Scientist: Our nanobody covers a mostly helical surface of fungal cytochrome b-c1 complex subunit 7, where hydrophobic side chains lie beside an acidic loop and an arginine.

The target is: MSAPHFASFIIKRPWLYRVFEPISKWYTNAAGYRKLGLKADDLIPEESDIVLQALKRLPPKEAYDRIFRIRRAVQCSVSHQLLPREEQTKPEEDVEYLGPIIREIEAEAKERADLESLSIKKRH

The starting binder is: QVQLQESGGGLVQAGGSLRLSCAASRSEFSILLANWYRQPPGMQRELVATITGLTTTEYADSVKGRFTISRDRARNTVYLQMNSLKPEDTGVYYCNALLVNRGSFELDLYWGQGTQVTVSS

A model of the two together, with the target as the first chain:
């Protein structure tokens, strides 16, 4: 009830942006990626072998759609525009599509390490 | 306070090679997607190459087979390897990147200041 009116109030009074800049930034960060058509899992950095492995396990359509969403977000940013509201990511569309695969790969790596440790102990 | 810094531009003879680099100045930011643009003298800025993640690349037709975009996941750096350079490749090369702050999930688009590439005949 009051959250949309708070954001609308700040937008209508630009001089308040300087006073509420941390709040405005926080509000934008908490929901901002959806306004660019992104999902939360699109933001996972591609910096580890586990994440790269997980990306290779994505179904081809999901892998294509992820790239499309990221490219579209860059286009929106370059033009200083948000997506039309009907194209923005809805909460129900913001599914965890990569995180579960990452956790699965982590579990596989831990299981392998545990088995290798047991093999070493048995030899002694 | 994060900035993108290009480097590696310069003067080179036709047929030569240059390697451009673009680095994010703060380690807490990650590159989600990066582009190289160029602006030839007296012309509009044009997209040259795009990398999404580490391996998904696209190129303008005019540079396909001669230019390679890549990134170093450990250094938060994007490269443009430019081979078989032609005089028409002359221009100011800009990188831009969609950066995400790992801690806050803040994301924004950043531009570098540009690096001059001049290819003499």
């Amino acid at each position: 009830m009051s959250a949309p009116h708070f954001a609308s109030f700040i937008i209508k009074r630009p001089w308040l942006y300087r006073v509420f800049e941390p709040i405005s930034k926080w509000y934008t960060n908490a929901a901002g990626y959806r306004k660019l058509g992104l999902k939360a899992d699109d933001l996972i950095p591609e910096e580890s072998d586990i994440v790269l492995q997980a990306l290779k396990r994505l179904p081809p359509k999901e892998a294509y759609d992820r790239i499309f969403r990221i490219r579209r977000a860059v286009q929106c940013s370059v033009s200083h525009q948000l997506l039309p509201r009907e194209e923005q990511t809805k909460p129900e569309e913001d599914v965890e599509y990569l995180g579960p695969i990452i956790r699965e790969i982590e579990a596989e790596a831990k299981e392998r390490a545990d088995l290798e440790s047991l093999s070493i102990k048995k030899r002694h | 306070q994060v900035q993108l810094q290009e480097s590696g531009g310069g003067l080179v003879q036709a047929g030569g090679s240059l390697r451009l680099s673009c680095a994010a100045s703060r380690s807490e930011f990650s590159i989600l997607l990066a582009n190289w643009y160029r602006q030839p003298p007296g012309m509009q800025r044009e997209l040259v190459a795009t990398i999404t993640g580490l391996t998904t690349t696209e190129y303008a037709d005019s540079v396909k087979g001669r230019f390679t975009i890549s990134r170093d996941r450990a250094r938060n750096t994007v490269y443009l390897q430019m081979n078989s350079l032609k005089p028409e490749d002359t221009g100011v090369y800009y990188c831009n990147a969609l950066l995400v702050n790992r801690g806050s999930f803040e994301l924004d688009l950043y531009w570098g200041q540009g690096t001059q590439v001049t290819v003499s005949s």

Colleague: Every structure and binding outcome here comes from computation, with nothing measured. Numbering runs sequentially along each chain, not by an antibody scheme. Each design is compared with the parent, the best design so far.

Scientist: Take S30E+E106Y. Binder S30 in CDR1 rests on target P45 and hydrogen-bonds to E47, while E106 in CDR3 touches target N29. What happens?

Colleague: The modelled interface deteriorates sharply, leaving no reliable pose. Glutamate at 30 probably repels target E47, though the tyrosine could also contribute.

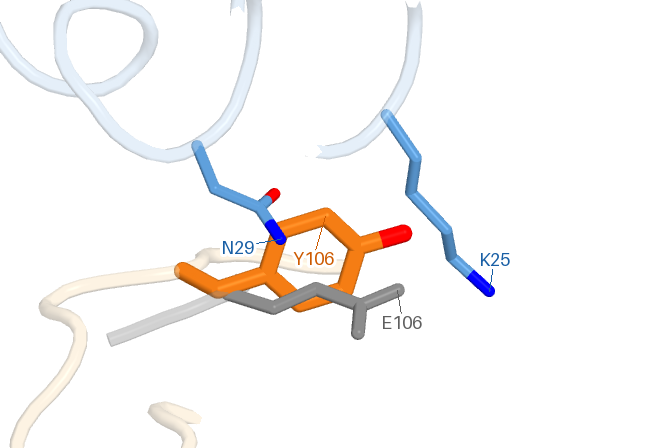
E106Y is overlaid on the parent's pose near target K25 and N29, with the old side chain gray, the new one orange and target residues blue. Each close-up shows one of several predicted models, with close polar atoms joined by dashes; a bond that most other predictions lack is treated as absent in the text.

Scientist: What about L32P+L54Y? L32 in CDR1 lies against target L43 and I70. L54 in CDR2 touches target E46 and L52, with a backbone hydrogen bond to E46.

Colleague: The pair is expected to reduce affinity greatly. The binder's placement becomes uncertain. Proline may distort CDR1, or tyrosine may be too bulky for its site.

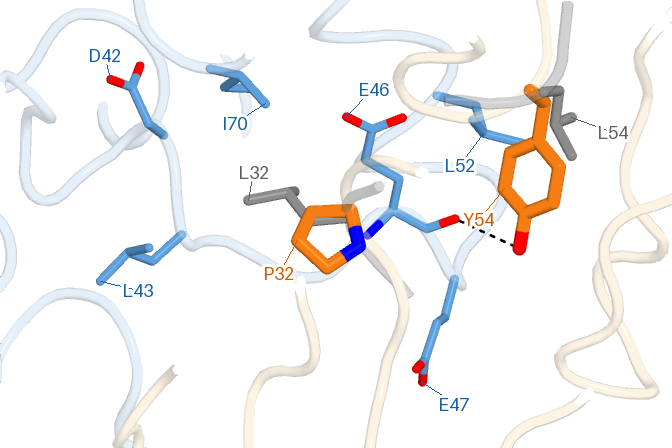
L32P+L54Y is shown with target D42, L43, E46, E47, L52 and I70.

Scientist: And L32F alone, replacing that leucine against target L43 and I70?

Colleague: The modelled interface deteriorates severely, with no dependable contacts to read. Phenylalanine is still hydrophobic, so size or shape is the likely problem.

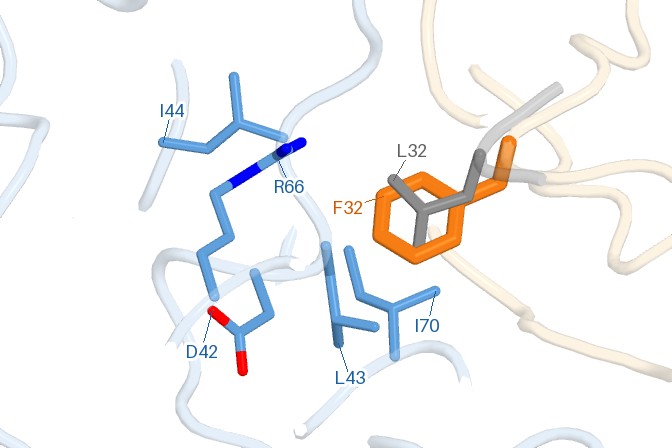
L32F appears among target D42, L43, I44, R66 and I70.

Scientist: How does L33E+G53N fare? L33 in CDR1 contacts target I70, R71 and V74, and G53 in CDR2 grazes target E46.

Colleague: It is expected to reduce affinity steeply, and no convincing pose emerges. Burying a charge against hydrophobic residues could be costly, as could losing glycine's backbone freedom. The starting binder remains the parent.

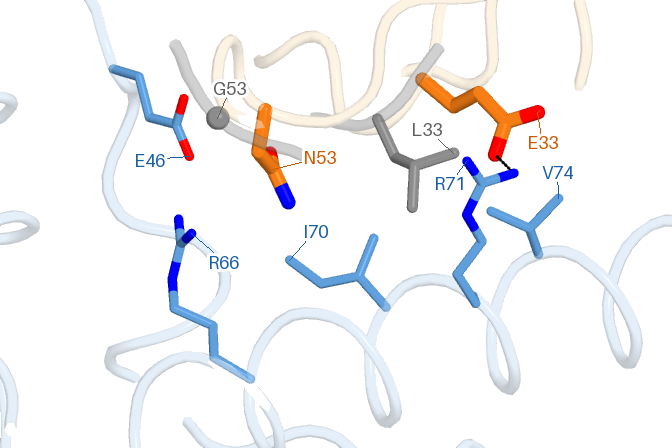
L33E+G53N is drawn with target E46, R66, I70, R71 and V74.

Scientist: In CDR2, T56 leans on target I67. What does T56N do?

Colleague: The modelled interface improves. N56 keeps the I67 contact and hydrogen-bonds to target R71, and binder T52 gains a bond to R71 too. The amide probably reaches the arginine better than threonine's hydroxyl does. T56N carries forward.

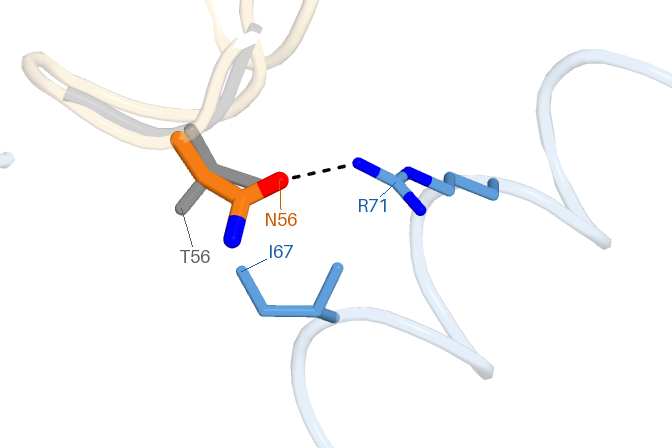
T56N is shown beside target I67 and R71.

Scientist: Then T52V? That CDR2 threonine touches target I67 and I70, besides bonding to R71.

Colleague: Predicted affinity is essentially unchanged, so the parent keeps T52. Valine contacts all three residues without the hydrogen bond, and binder V100 loses target L43. A compact shape seems to matter more here than the hydroxyl.

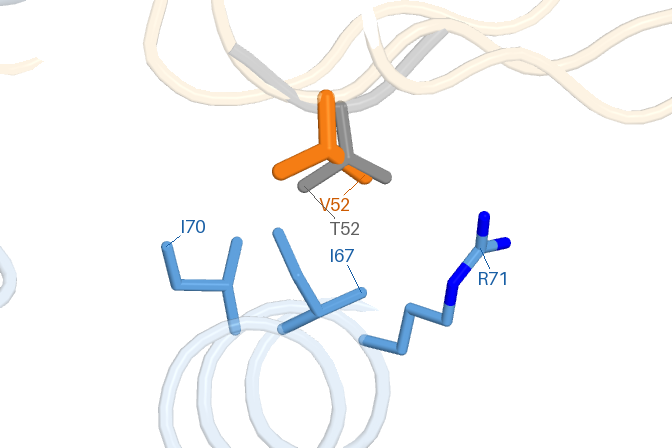
T52V appears with target I67, I70 and R71.

Scientist: Consider L54F+G103P. Binder L54 meets target L52 and has its backbone bond to E46, while G103 in CDR3 just brushes target V19.

Colleague: The modelled interface deteriorates badly, and the binder cannot be placed reliably. Both designs with an aromatic residue at 54 fare poorly, suggesting limited room, but each also introduces a proline that could be responsible.

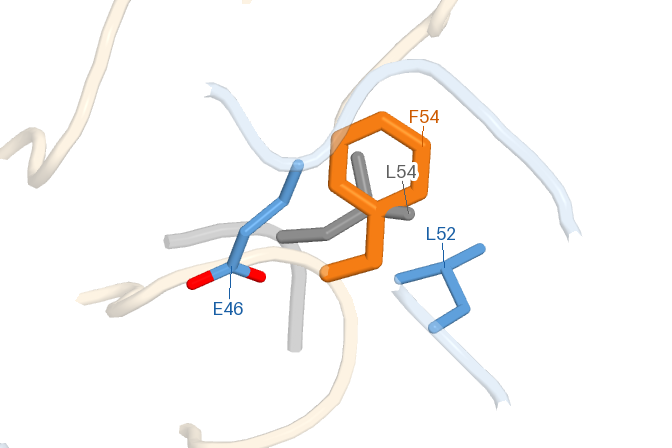
L54F is drawn next to target E46 and L52.

Scientist: What of F105R+D108F in CDR3? In the parent, F105 contacts target W15, V19 and L43, and D108 has no consistent partner.

Colleague: Together they are expected to enhance affinity, and both join the parent. The pose shifts, with R105 retaining target L43 and F108 only skimming Y27. Binder L109 gains a hydrogen bond with target W26, backbone to backbone, and binder Y110 meets target K25. The benefit may come from reseating the loop, but neither edit can be credited alone.

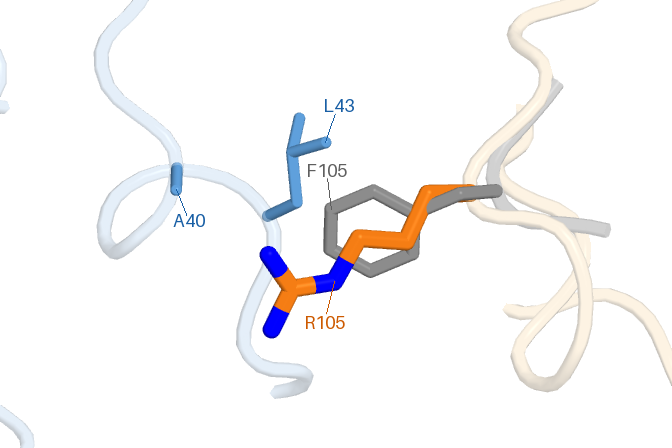
F105R is shown near target A40 and L43, with the old binder overlaid on the new pose.

Scientist: And R102K+G103A, also in CDR3? R102 forms a salt bridge with target E47, and G103 now makes no lasting contact.

Colleague: The modelled interface holds about level, and the parent stays. K102 preserves the bridge and touches target P45, while A103 finds no steady partner. Either positive side chain appears to serve.

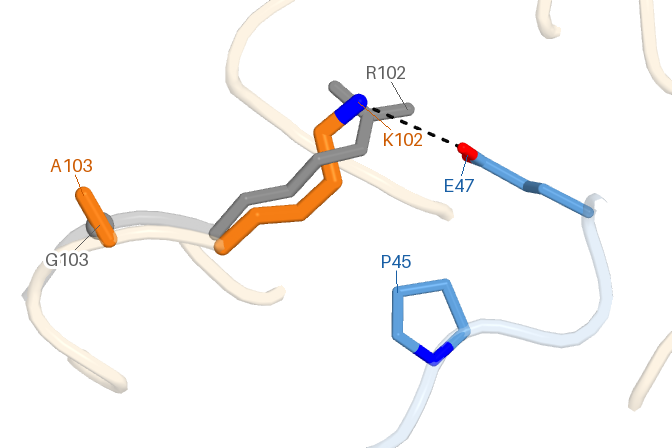
R102K+G103A appears with target P45 and E47.

Scientist: Suppose we take L98F+R102K. L98 in CDR3 touches target V74, and R102 has that bridge to E47.

Colleague: The modelled interface improves, making this the parent. F98 spans target L38, A73 and V74, while K102 keeps the bridge and adds P45. The ring plausibly fills hydrophobic space that leucine leaves open, though this design does not separate the edits.

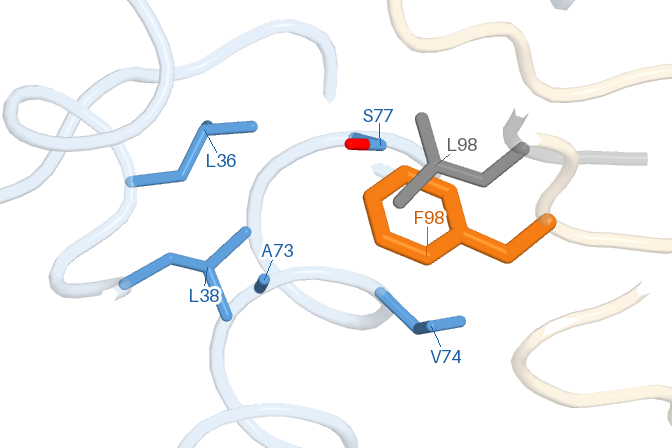
L98F is drawn among target L36, L38, A73, V74 and S77.

Scientist: What happens with N56L, where the asparagine touches target I67 and hydrogen-bonds to R71?

Colleague: That is expected to reduce affinity substantially. Leucine still reaches I67 but cannot bond to R71. Together with T56N, this suggests that the position needs a well-placed polar group, so N56 stays.

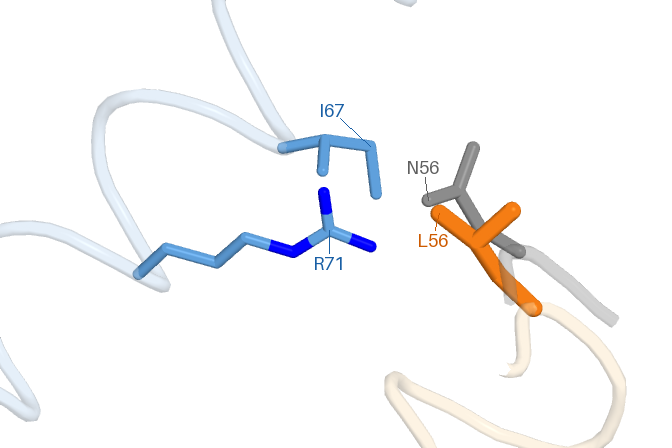
N56L is shown alongside target I67 and R71.

Scientist: And F98L, replacing the ring against target L38, A73 and V74 while keeping binder K102?

Colleague: The modelled interface deteriorates. Leucine reaches only V74. This isolates position 98 and supports the idea that the ring's wider coverage helps. The parent retains F98.

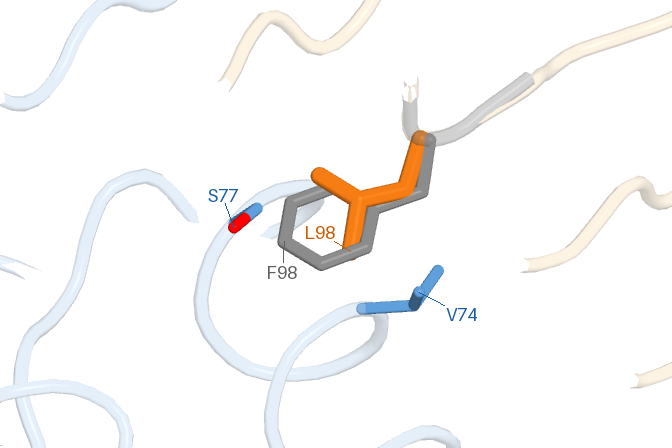
F98L appears near target V74 and S77, with the old binder overlaid on the new pose.

Scientist: How about L33A? That CDR1 leucine sits against target I70, R71 and V74.

Colleague: It is expected to enhance affinity and is carried forward. A33 only grazes I70 and V74, but binder F98 gains target L36 and S77. Meanwhile, binder L54 stops packing against target E46, K102 loses its bridge to E47, and L107 leaves target L43. A smaller residue may let the ring settle, though these mixed contact changes do not fully explain the gain.

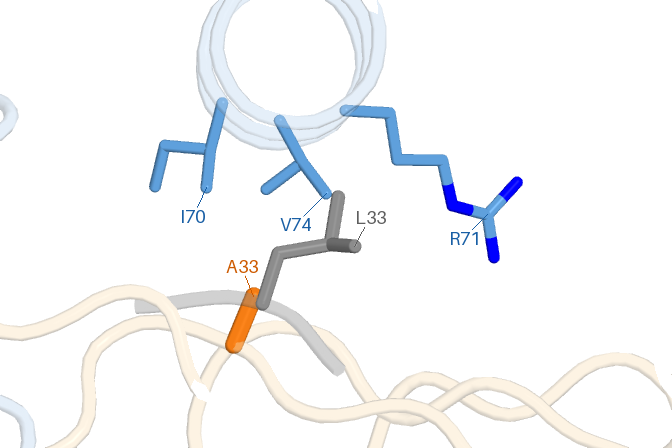
L33A is drawn with target I70, R71 and V74.

Scientist: Binder L32 now rests on target L43. What does L32W give?

Colleague: The modelled interface deteriorates greatly. Tryptophan touches target L38, D42, L43 and I70 and hydrogen-bonds to the D42 backbone. But the pose shifts: binder T52 and N56 lose target I67, and framework R73 loses target L52. As with phenylalanine, bulk here seems to unseat the binder, despite the new local contacts.

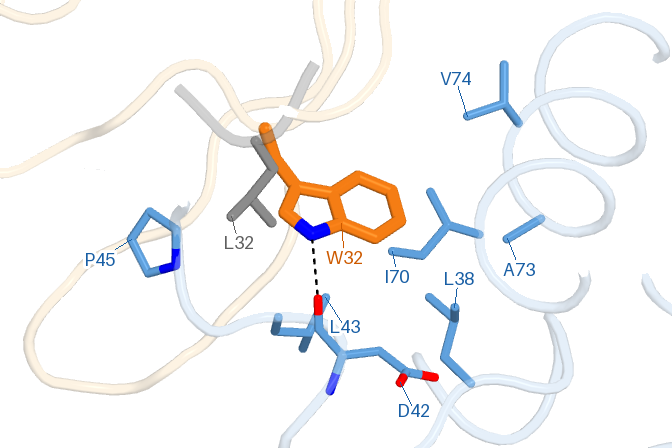
L32W is shown among target L38, D42, L43, P45, I70, A73 and V74.

Scientist: And T52Y+F108S? Binder T52 contacts target I67, I70 and R71, hydrogen-bonding to the arginine, while F108 has no stable contact.

Colleague: This pair is expected to reduce affinity sharply, so the parent stands. Y52 lies against target I70, R71 and V74, and S108 meets Y27. Binder L32 trades target L43 for I70, and K102 regains its bridge to E47. However, the hydrogen bonds from binder 52 and 56 to R71 disappear, as does that from S30 to E47. Tyrosine may crowd the arrangement around R71, though F108S could share the blame.

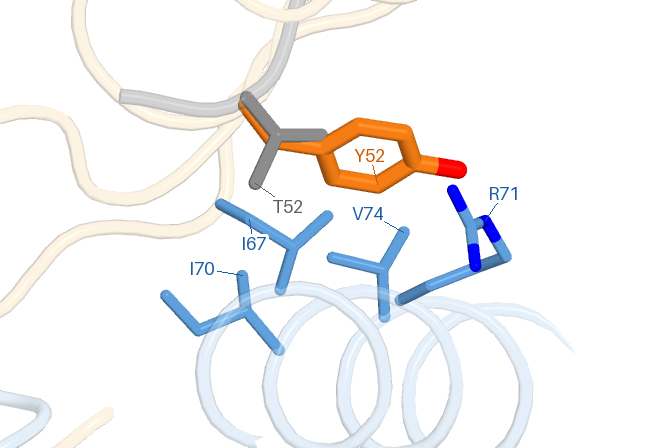
T52Y appears beside target I67, I70, R71 and V74.

Scientist: Which design comes out best overall?

Colleague: The one carrying L33A+T56N+L98F+R102K+F105R+D108F. Its modelled interface improves greatly over the start and is predicted with confidence.

Its sequence is: QVQLQESGGGLVQAGGSLRLSCAASRSEFSILAANWYRQPPGMQRELVATITGLTNTEYADSVKGRFTISRDRARNTVYLQMNSLKPEDTGVYYCNAFLVNKGSRELFLYWGQGTQVTVSS

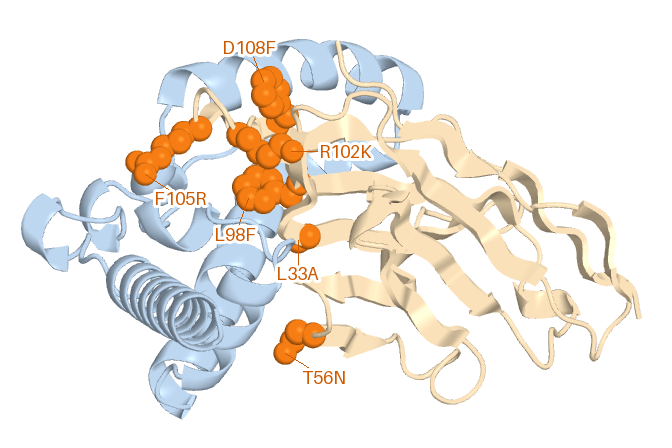
The whole final complex shows the target in pale blue and the binder in pale orange, with side chains that differ from the start as orange spheres.

Scientist: So what does this target want from a binder?

Colleague: The predictions favor polar partners around target R71: asparagine at binder 56 and the salt bridge from E58, beside a compact threonine or valine at 52. On the hydrophobic patch around target L38 and V74, they favor phenylalanine at binder 98 with a small alanine at 33. Leucine suits binder 32, against target L43.

Along the target's acidic stretch, the best model keeps binder S30 bonded to E47, L54 to E46 and R73 to D49, although no design isolates their contributions. Binder V100, R105, L107, L109, Y110 and W111 extend the packing. Arginine at 105 and phenylalanine at 108 are favored as a pair, and 102 accepts lysine or arginine.

The predictions argue most clearly against aromatics at binder 32 and leucine at 56. Acidic residues at 30 or 33, aromatics at 52 or 54, and prolines at 32 or 103 also look risky, but that evidence comes only from paired edits.